# Editing a minibinder against a Bifidobacterium peptidase-domain protein

The binder covered a largely β-stranded surface of the Peptidase S24/S26A/S26B/S26C domain-containing protein from Bifidobacterium. The site ran from a hydrophobic patch edged by an aspartate, across a loop, to an arginine-bearing strand near the C-terminus. All structures here were computed, and every outcome is a prediction drawn from a modeled interface rather than a measurement.

Target sequence: MTQQSESQAMAHEATLFVMQMAGDSMINAGIHNGDLLIVDRSLAPVPGDVVAAVMDDEIAIKRLVSRAGITILHAENPRYPDYMPSNGASPAIWGIVTDVIHPLISSSDRRTTASANTSTPTTLVPAC

Starting binder, 80 residues: SEKFIDLEIKSEEDAVIVANVFEHLVRKYMSDGVKELTIDLDGDRVSFRVIFYDSPEKYRPVIDRFLNMARNGNIPRLKQ

Computed backbone of the complex, before any changes:
């Protein structure tokens, strides 16, 4: 299945996932508790990406940062420490966060209509 | 033109997630071509009515990515 060497085989059909953010470790990147994240497993991570990383058998959302040739998982919240892999090992990146969604539609909203002249939301939602 | 998407989702919670995902994708990637989006939630069913100024063809990659996520059980994948 994954032996296809041409192009990004199966990438857009098998590789996109939605996760829900828990906690505030990325608050300064505009990612809040309860936000939805689209995660793409077909992309190669580069410094600056927000990633879903495997840490201690759990998924954590971090910023991928390069410092002096060392890849570091950085929380966008000063209350949280950086994760620096020992032995120069690369962090285990599960996928790249391509979208952050502040969910405004709830189970009580049976019909939602948006038009081209819909007013801009007053909530500031920075792009990641 | 007009496109309808009608989905039966695994649960009401997941249907709400699917609604939020599609609204976001339309707003971020399709806003210059979509005149109106209507989303109907009814328990575990969600439907979308999309009115385009011209044609949906330009946005087929975005729509296809969404349908892949929604239909394959990749949505929602909830974190603890």
């Amino acid at each position: 299945m994954t032996q296809q060497s041409e192009s990004q085989a199966m990438a857009h059909e098998a590789t996109l996932f939605v996760m829900q953010m828990a906690g505030d470790s990325m608050i300064n990147a505009g990612i809040h508790n309860g936000d939805l994240l689209i995660v793409d497993r077909s992309l190669a991570p580069v410094p600056g990406d927000v990633v879903a990383a495997v840490m201690d058998d759990e998924i954590a959302i971090k910023r991928l940062v390069s410092r002096a040739g060392i890849t570091i998982l950085h929380a966008e919240n000063p209350r949280y420490p950086d994760y620096m892999p020992s032995n120069g090992a690369s962090p285990a990146i599960w996928g790249i966060v391509t979208d952050v969604i502040h969910p405004l539609i709830s189970s009580s909203d049976r019909r939602t209509t948006a038009s081209a002249n819909t007013s801009t939301p007053t909530t500031l939602v920075p792009a990641c | 033109s007009e496109k309808f998407i009608d989905l039966e989702i695994k649960s009401e919670e997941d249907a709400v997630i699917v609604a939020n995902v599609f609204e976001h994708l339309v707003r971020k990637y399709m806003s210059d071509g979509v005149k109106e989006l209507t989303i109907d939630l009814d328990g575990d069913r969600v439907s979308f009515r999309v009115i385009f100024y011209d044609s949906p063809e330009k946005y087929r990659p975005v729509i296809d990515r969404f349908l892949n996520m929604a239909r394959n059980g990749n949505i929602p994948r909830l974190k603890q």

The binder's first helix lay against target Val18, Leu36 and the stretch from Asp99 to Ser107. Its second strand paired with target Arg110 through Ala116, while its second helix and the residues beyond met target Leu16 through Val18. Each variant was built on, and compared with, the baseline, meaning the best design up to that point.

## Variant 1: E23L and R77Y

Binder Glu23, in the first helix, rested on target Ile105, and Arg77, in the fourth strand, grazed target Gln20. The predicted effect of the pair on binding was favorable, and both edits entered the baseline.

Leu23 touched target Leu104 as well as Ile105. Tyr77 lay against target Phe17 and Trp94 and formed a backbone hydrogen bond with Val18, although binder Ala19 and Thr38 lost contacts. Both new side chains plausibly suited these hydrophobic surroundings better than charged ones, but neither could be credited alone.

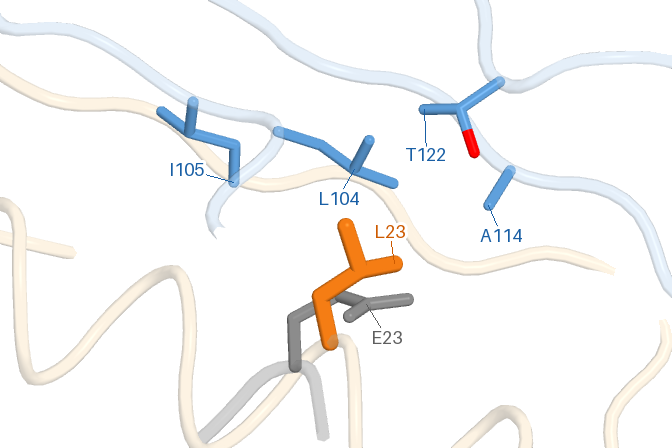
E23L, with the old side chain in gray, the new one in orange, and target Leu104, Ile105, Ala114 and Thr122 in blue. Throughout, dashed lines are the polar contacts of just the one model drawn; the discussion ignores those that don't recur across predictions.

## Variant 2: V16I and L23I

In the first helix, binder Val16 contacted target Ser106 and Ser107, and Leu23 contacted target Leu104 and Ile105. The prediction amounted to a large setback, so the baseline stood.

Ile16 added target Ile105 and binder Leu78 reached target Ile61, but Ile23 lost Leu104 and binder Asp40 lost its salt bridge to target Arg111. A β-branched residue may have fitted position 23 poorly, though the added bulk at 16 could also have mattered.

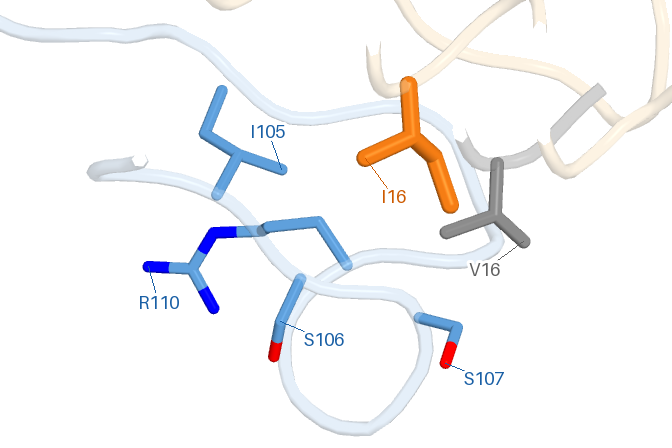
V16I beside target Ile105, Ser106, Ser107 and Arg110.

## Variant 3: N72K

Binder Asn72, in the second helix, had no lasting contact with the target. By prediction, N72K left the binder holding on less tightly, and it was dropped.

Lys72 only brushed target Glu13, without a salt bridge, and binder Pro76 gained contact with target Phe17. These contacts did not explain the decline.

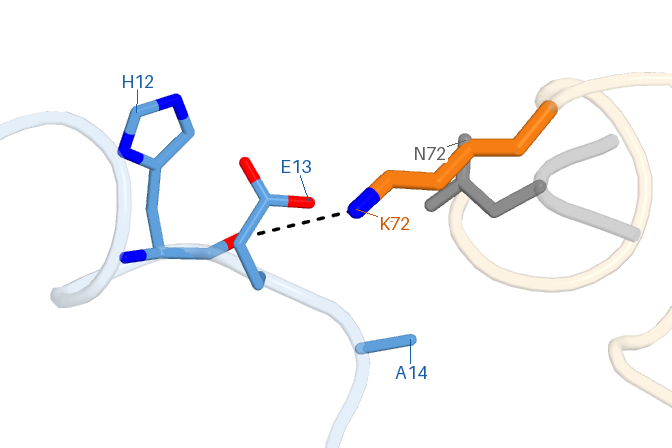
N72K near target His12, Glu13 and Ala14.

## Variant 4: I39D and D40E

In the second strand, binder Ile39 paired its backbone with target Thr112, and Asp40 formed a salt bridge with target Arg111. This variant's predicted grip was far looser than before, and it was discarded.

The binder could no longer be placed reliably. Aspartate is a poor strand former and may have disrupted the pairing at position 39, but its effect was not separated from that of D40E.

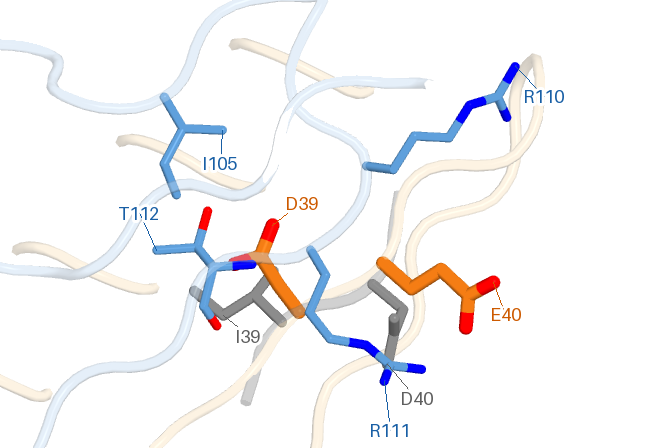
I39D and D40E laid onto the earlier design's pose, with target Ile105, Arg110, Arg111 and Thr112.

## Variant 5: V21I and E36S

Binder Val21, in the first helix, sat against target Val18 and Ile101, while Glu36, in the second strand, leaned on target Thr113. The computed effect on binding was unfavorable, and neither edit was kept.

Ile21 retained Val18 but lost Ile101, and Ser36 only skimmed target Thr113 through Ser115. Either a poorer fit in the hydrophobic patch or the shorter strand side chain could have been responsible.

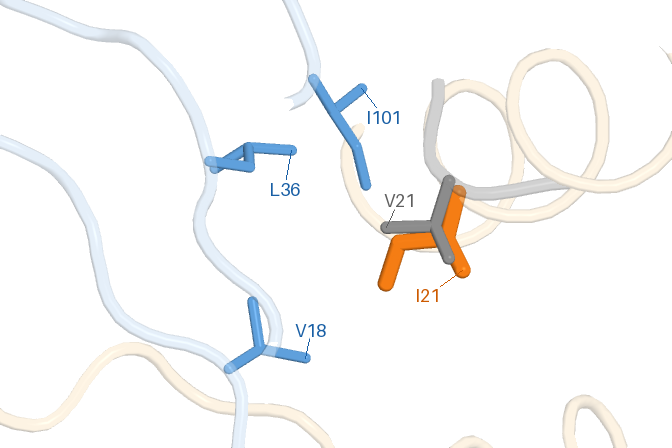
V21I among target Val18, Leu36 and Ile101.

## Variant 6: E36S and D40T

Along the second strand, binder Glu36 touched target Thr113 and Asp40 paired with target Arg111. Taken together, the edits were a large predicted setback and were rejected.

Neither new residue held a stable contact, and binder Val21 came away from target Ile101. Removing both side-chain interactions may have loosened a strand on which this baseline depended.

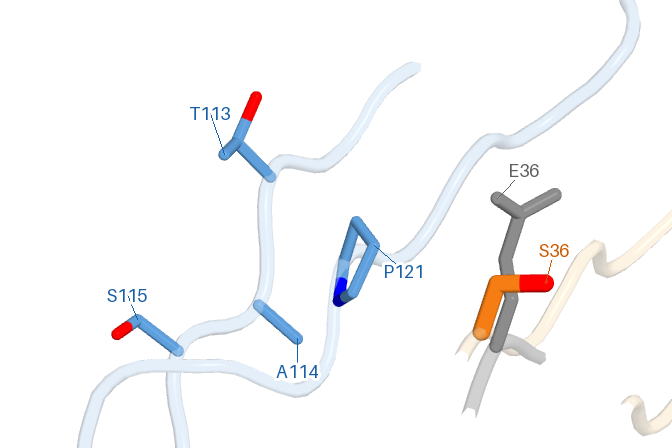
E36S with target Thr113, Ala114, Ser115 and Pro121.

## Variant 7: Y29S

Binder Tyr29, late in the first helix, lay against target Asp99 and hydrogen-bonded to it. Y29S was predicted to leave binding much weaker, so tyrosine stayed.

No dependable bound arrangement emerged. Serine kept a hydroxyl but probably lacked both the reach to Asp99 and the packing surface of the ring.

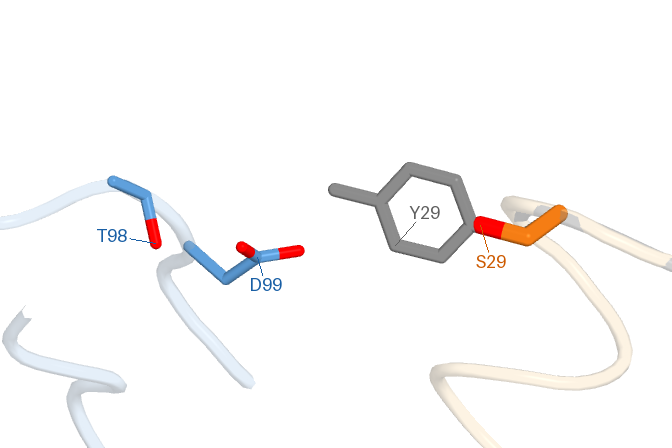
Y29S laid onto the earlier design's pose, beside target Thr98 and Asp99.

## Variant 8: Y29A and L37K

Binder Tyr29 engaged target Asp99, and Leu37, in the second strand, paired its backbone with target Ala114. The modeled grip was far looser than the baseline's, and both edits were set aside.

Again the binder's placement was uncertain. Given Y29S, losing the tyrosine was probably enough to account for this, which left the role of Lys37 unknown.

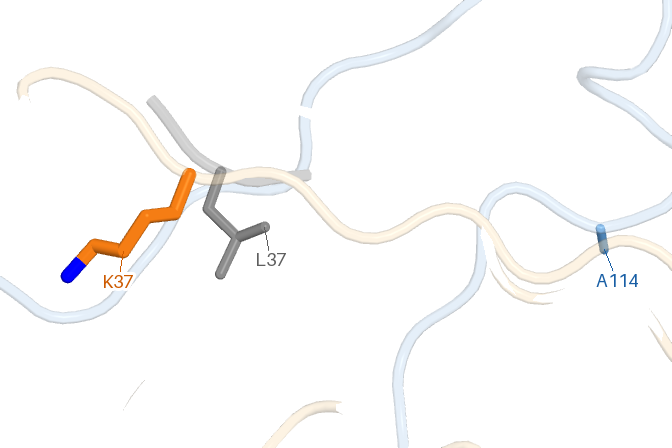
L37K next to target Ala114.

## Variant 9: P76I

Binder Pro76, in the fourth strand, made only glancing contact with target Val18. P76I was computed to be favorable for binding and joined the baseline.

Ile76 formed backbone hydrogen bonds with target Val18 and Gln20 and nestled against Met19 and Trp94. Binder Leu78 also paired with target Gln20, and binder Arg65 gained a salt bridge to target Asp40. Binder Met69 shifted from target Ile38 to Val18, which binder Ile75 released. Proline lacks an amide hydrogen, so replacing it probably allowed fuller strand pairing, while isoleucine supplied hydrophobic surface.

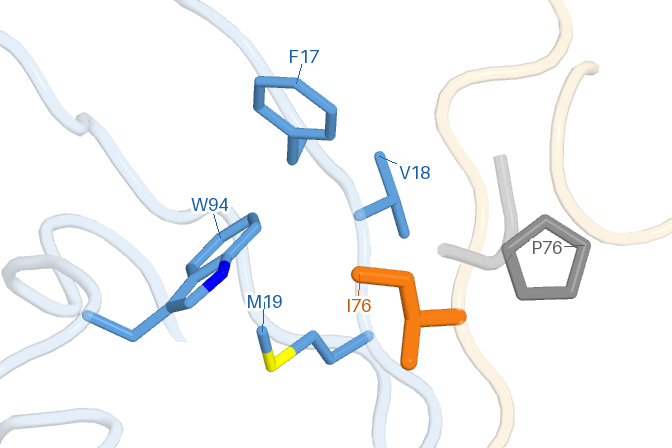
P76I, with the old binder laid onto the new pose, beside target Phe17, Val18, Met19 and Trp94.

## Variant 10: S31Y

Binder Ser31, in a loop, lightly touched target Ala116. In sum, S31Y was a neutral change in predicted binding and was not adopted.

Tyr31 found no consistent partner, suggesting that its ring lay outside the interface. Binder Val21 lost target Ile101 at no evident cost.

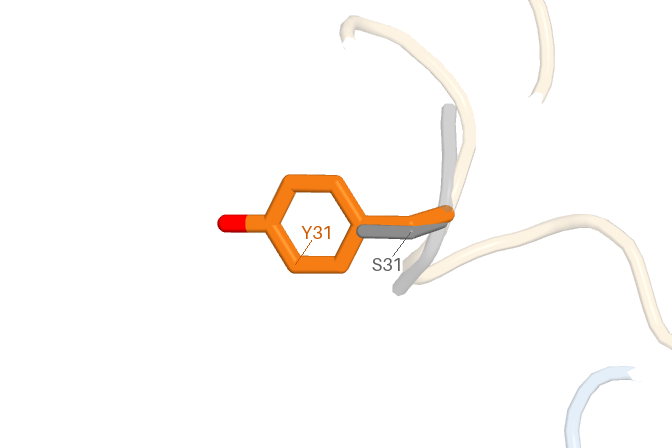
S31Y, with no target residue close enough to be drawn.

## Variant 11: R27K

Binder Arg27, in the first helix, grazed target Leu104 and Thr120. With R27K, the binder was expected to hold just as tightly, and the baseline was unchanged.

Lys27 hydrogen-bonded to target Thr122. The charge was conserved, and a peripheral hydrogen bond probably offered little over contact with water.

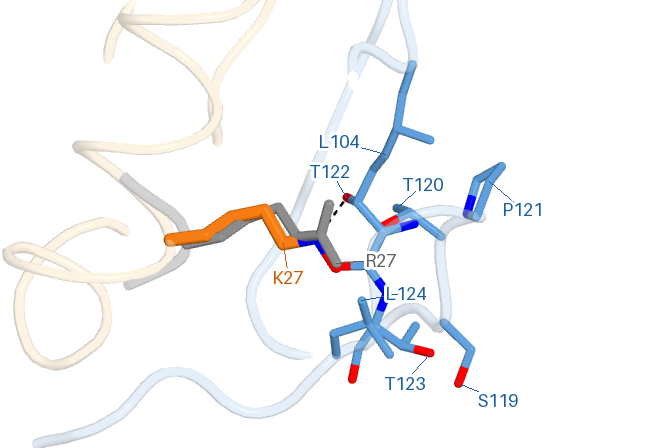
R27K with target Leu104 and Ser119 through Leu124.

## Variant 12: E36S and D40T with Ile76 present

Binder Glu36 still met target Thr113, and Asp40 still bridged to target Arg111. The predicted grip was no tighter or looser than before, and the edits were not carried forward.

Ser36 skimmed target Thr113 through Ser115, Thr40 brushed target Arg110 and Arg111, and binder Asn68 gained a hydrogen bond to target Thr15. The same pair had been very costly in variant 6, so the pairing around Ile76 may have reduced reliance on these side chains.

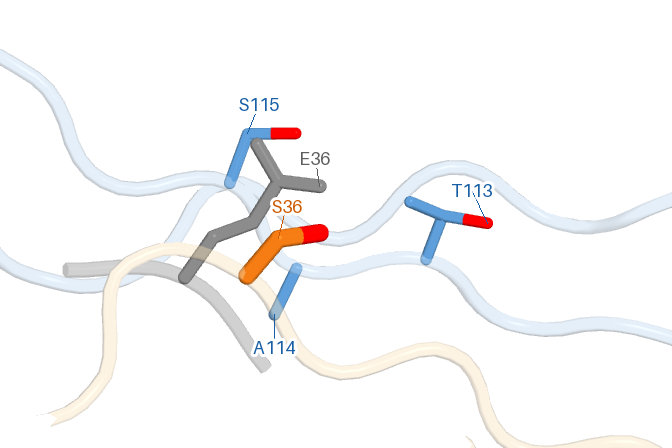
E36S alongside target Thr113, Ala114 and Ser115.

## Variant 13: E12Q and L41M

Binder Glu12, in the first helix, just reached target Ser107, and Leu41, in the second strand, paired with target Arg110. The edits had no predicted effect on binding and were left out.

Both contacts persisted, although binder Asp42 lost its salt bridge to target Arg110. Position 41 bonded through its backbone, which likely explained the tolerance for methionine.

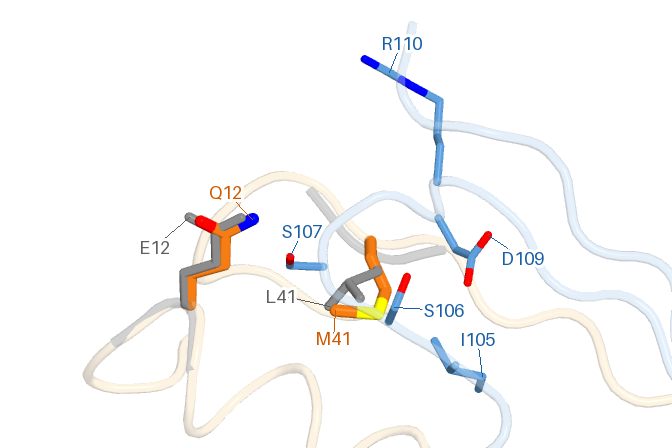
L41M and E12Q with target Ile105, Ser106, Ser107, Asp109 and Arg110.

## Variant 14: D40I and Y77R

Binder Asp40 bridged to target Arg111, while Tyr77 now rested on target Gln20. The overall prediction was neutral, and the baseline remained.

Ile40 lay against Arg111, perhaps replacing charge pairing with nonpolar contact. Arg77 scarcely reached Gln20.

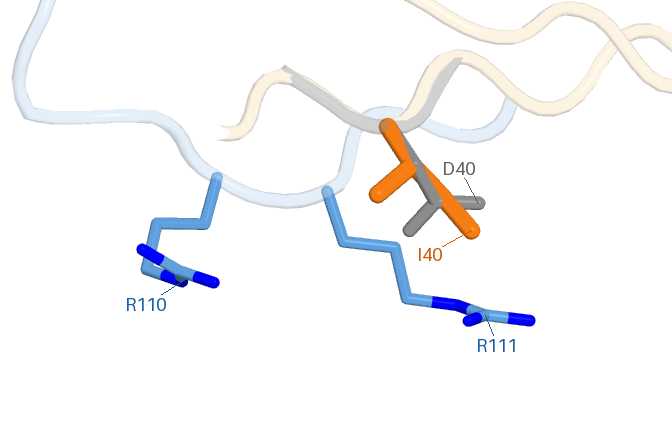
D40I beside target Arg110 and Arg111.

## Variant 15: Y77R

This edit alone restored the starting residue where binder Tyr77 contacted target Gln20. It left modeled binding about as tight as before, and Tyr77 was retained.

Arg77 again only grazed Gln20. Tyrosine appeared dispensable on this baseline, possibly because binder Ile76 now covered target Trp94.

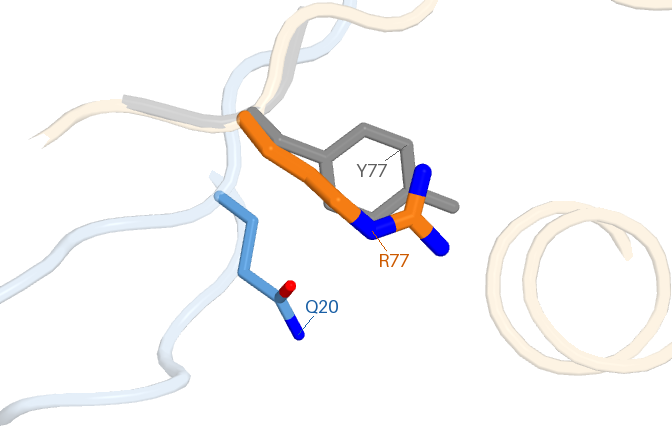
Y77R next to target Gln20.

## Variant 16: D42K and K79R

Binder Asp42, in the second strand, formed a salt bridge with target Arg110, and loop residue Lys79 brushed target Ala22 and Glu58. The computed grip was essentially unchanged, so neither edit was taken up.

Lys42 lay against Arg110 despite their like charges, while Arg79 formed a salt bridge with Glu58. A loss and a gain may have canceled, or both may have mattered little.

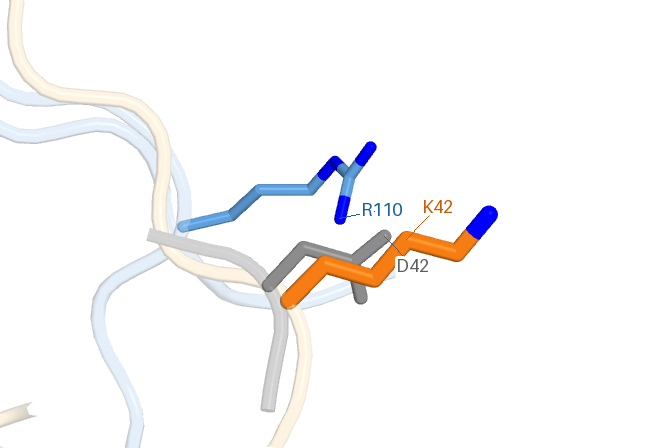
D42K beside target Arg110.

## Variant 17: R27W and L37V

Binder Arg27 lightly touched target Leu104 and Thr120, and Leu37 paired with target Ala114. The predicted effect was unfavorable, and the baseline held.

Trp27 hydrogen-bonded to the backbone of target Thr118 and Ser119 and rested on Ser119. Val37 kept its pairing and added packing against Ala114. However, binder Val21 lost target Ile101 and Leu23 lost target Leu104, suggesting that the peripheral gains came at the expense of the helix's seating.

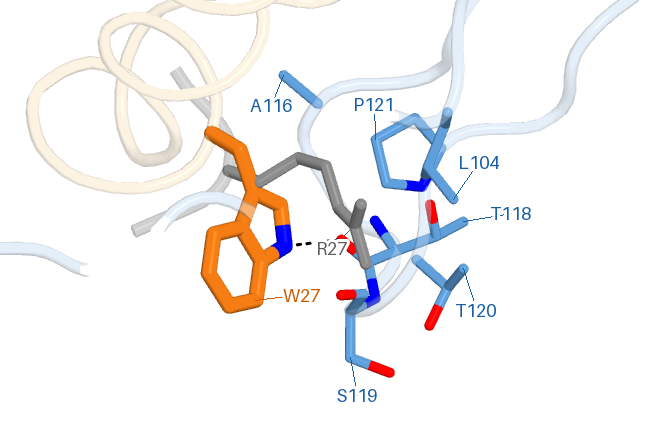
R27W with target Leu104, Ala116 and Thr118 through Pro121.

## The resulting design

The best design was variant 9, carrying E23L, P76I and R77Y. Its predicted binding was far better than that of the start, and its interface was modeled with confidence.

Final sequence: SEKFIDLEIKSEEDAVIVANVFLHLVRKYMSDGVKELTIDLDGDRVSFRVIFYDSPEKYRPVIDRFLNMARNGNIIYLKQ

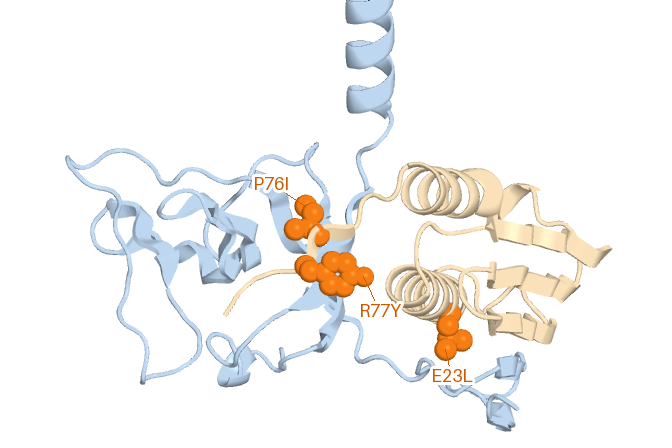
The whole final complex, with the target in pale blue, the binder in pale orange and side chains that differ from the start as orange spheres.

## What this target wanted from a binder

The predictions favored a helix seated on the target's hydrophobic surface, supported by strand pairing in separate regions. On the helix, the favored set was binder Val21 against target Val18 and Ile101, Leu23 against target Leu104 and Ile105, and Tyr29 as a long aromatic hydrogen-bond donor to target Asp99. Binder Asn20, His24 and Lys28 also made polar contacts but were never varied.

At binder position 76, the predictions preferred a hydrophobic strand former able to pair with target Val18 and Gln20. Hydrophobic residues at binder positions 37, 39 and 41 carried the other pairing. Acidic residues at 40 and 42 complemented the target's arginines, but appeared replaceable once Ile76 was present.

The predictions argued against proline at 76, a small residue at 29 and lysine at 72. Evidence from paired edits also cautioned, less specifically, against aspartate at 39, tryptophan at 27 and isoleucine at 16, 21 or 23. Extra contacts at the rim brought no clear predicted benefit.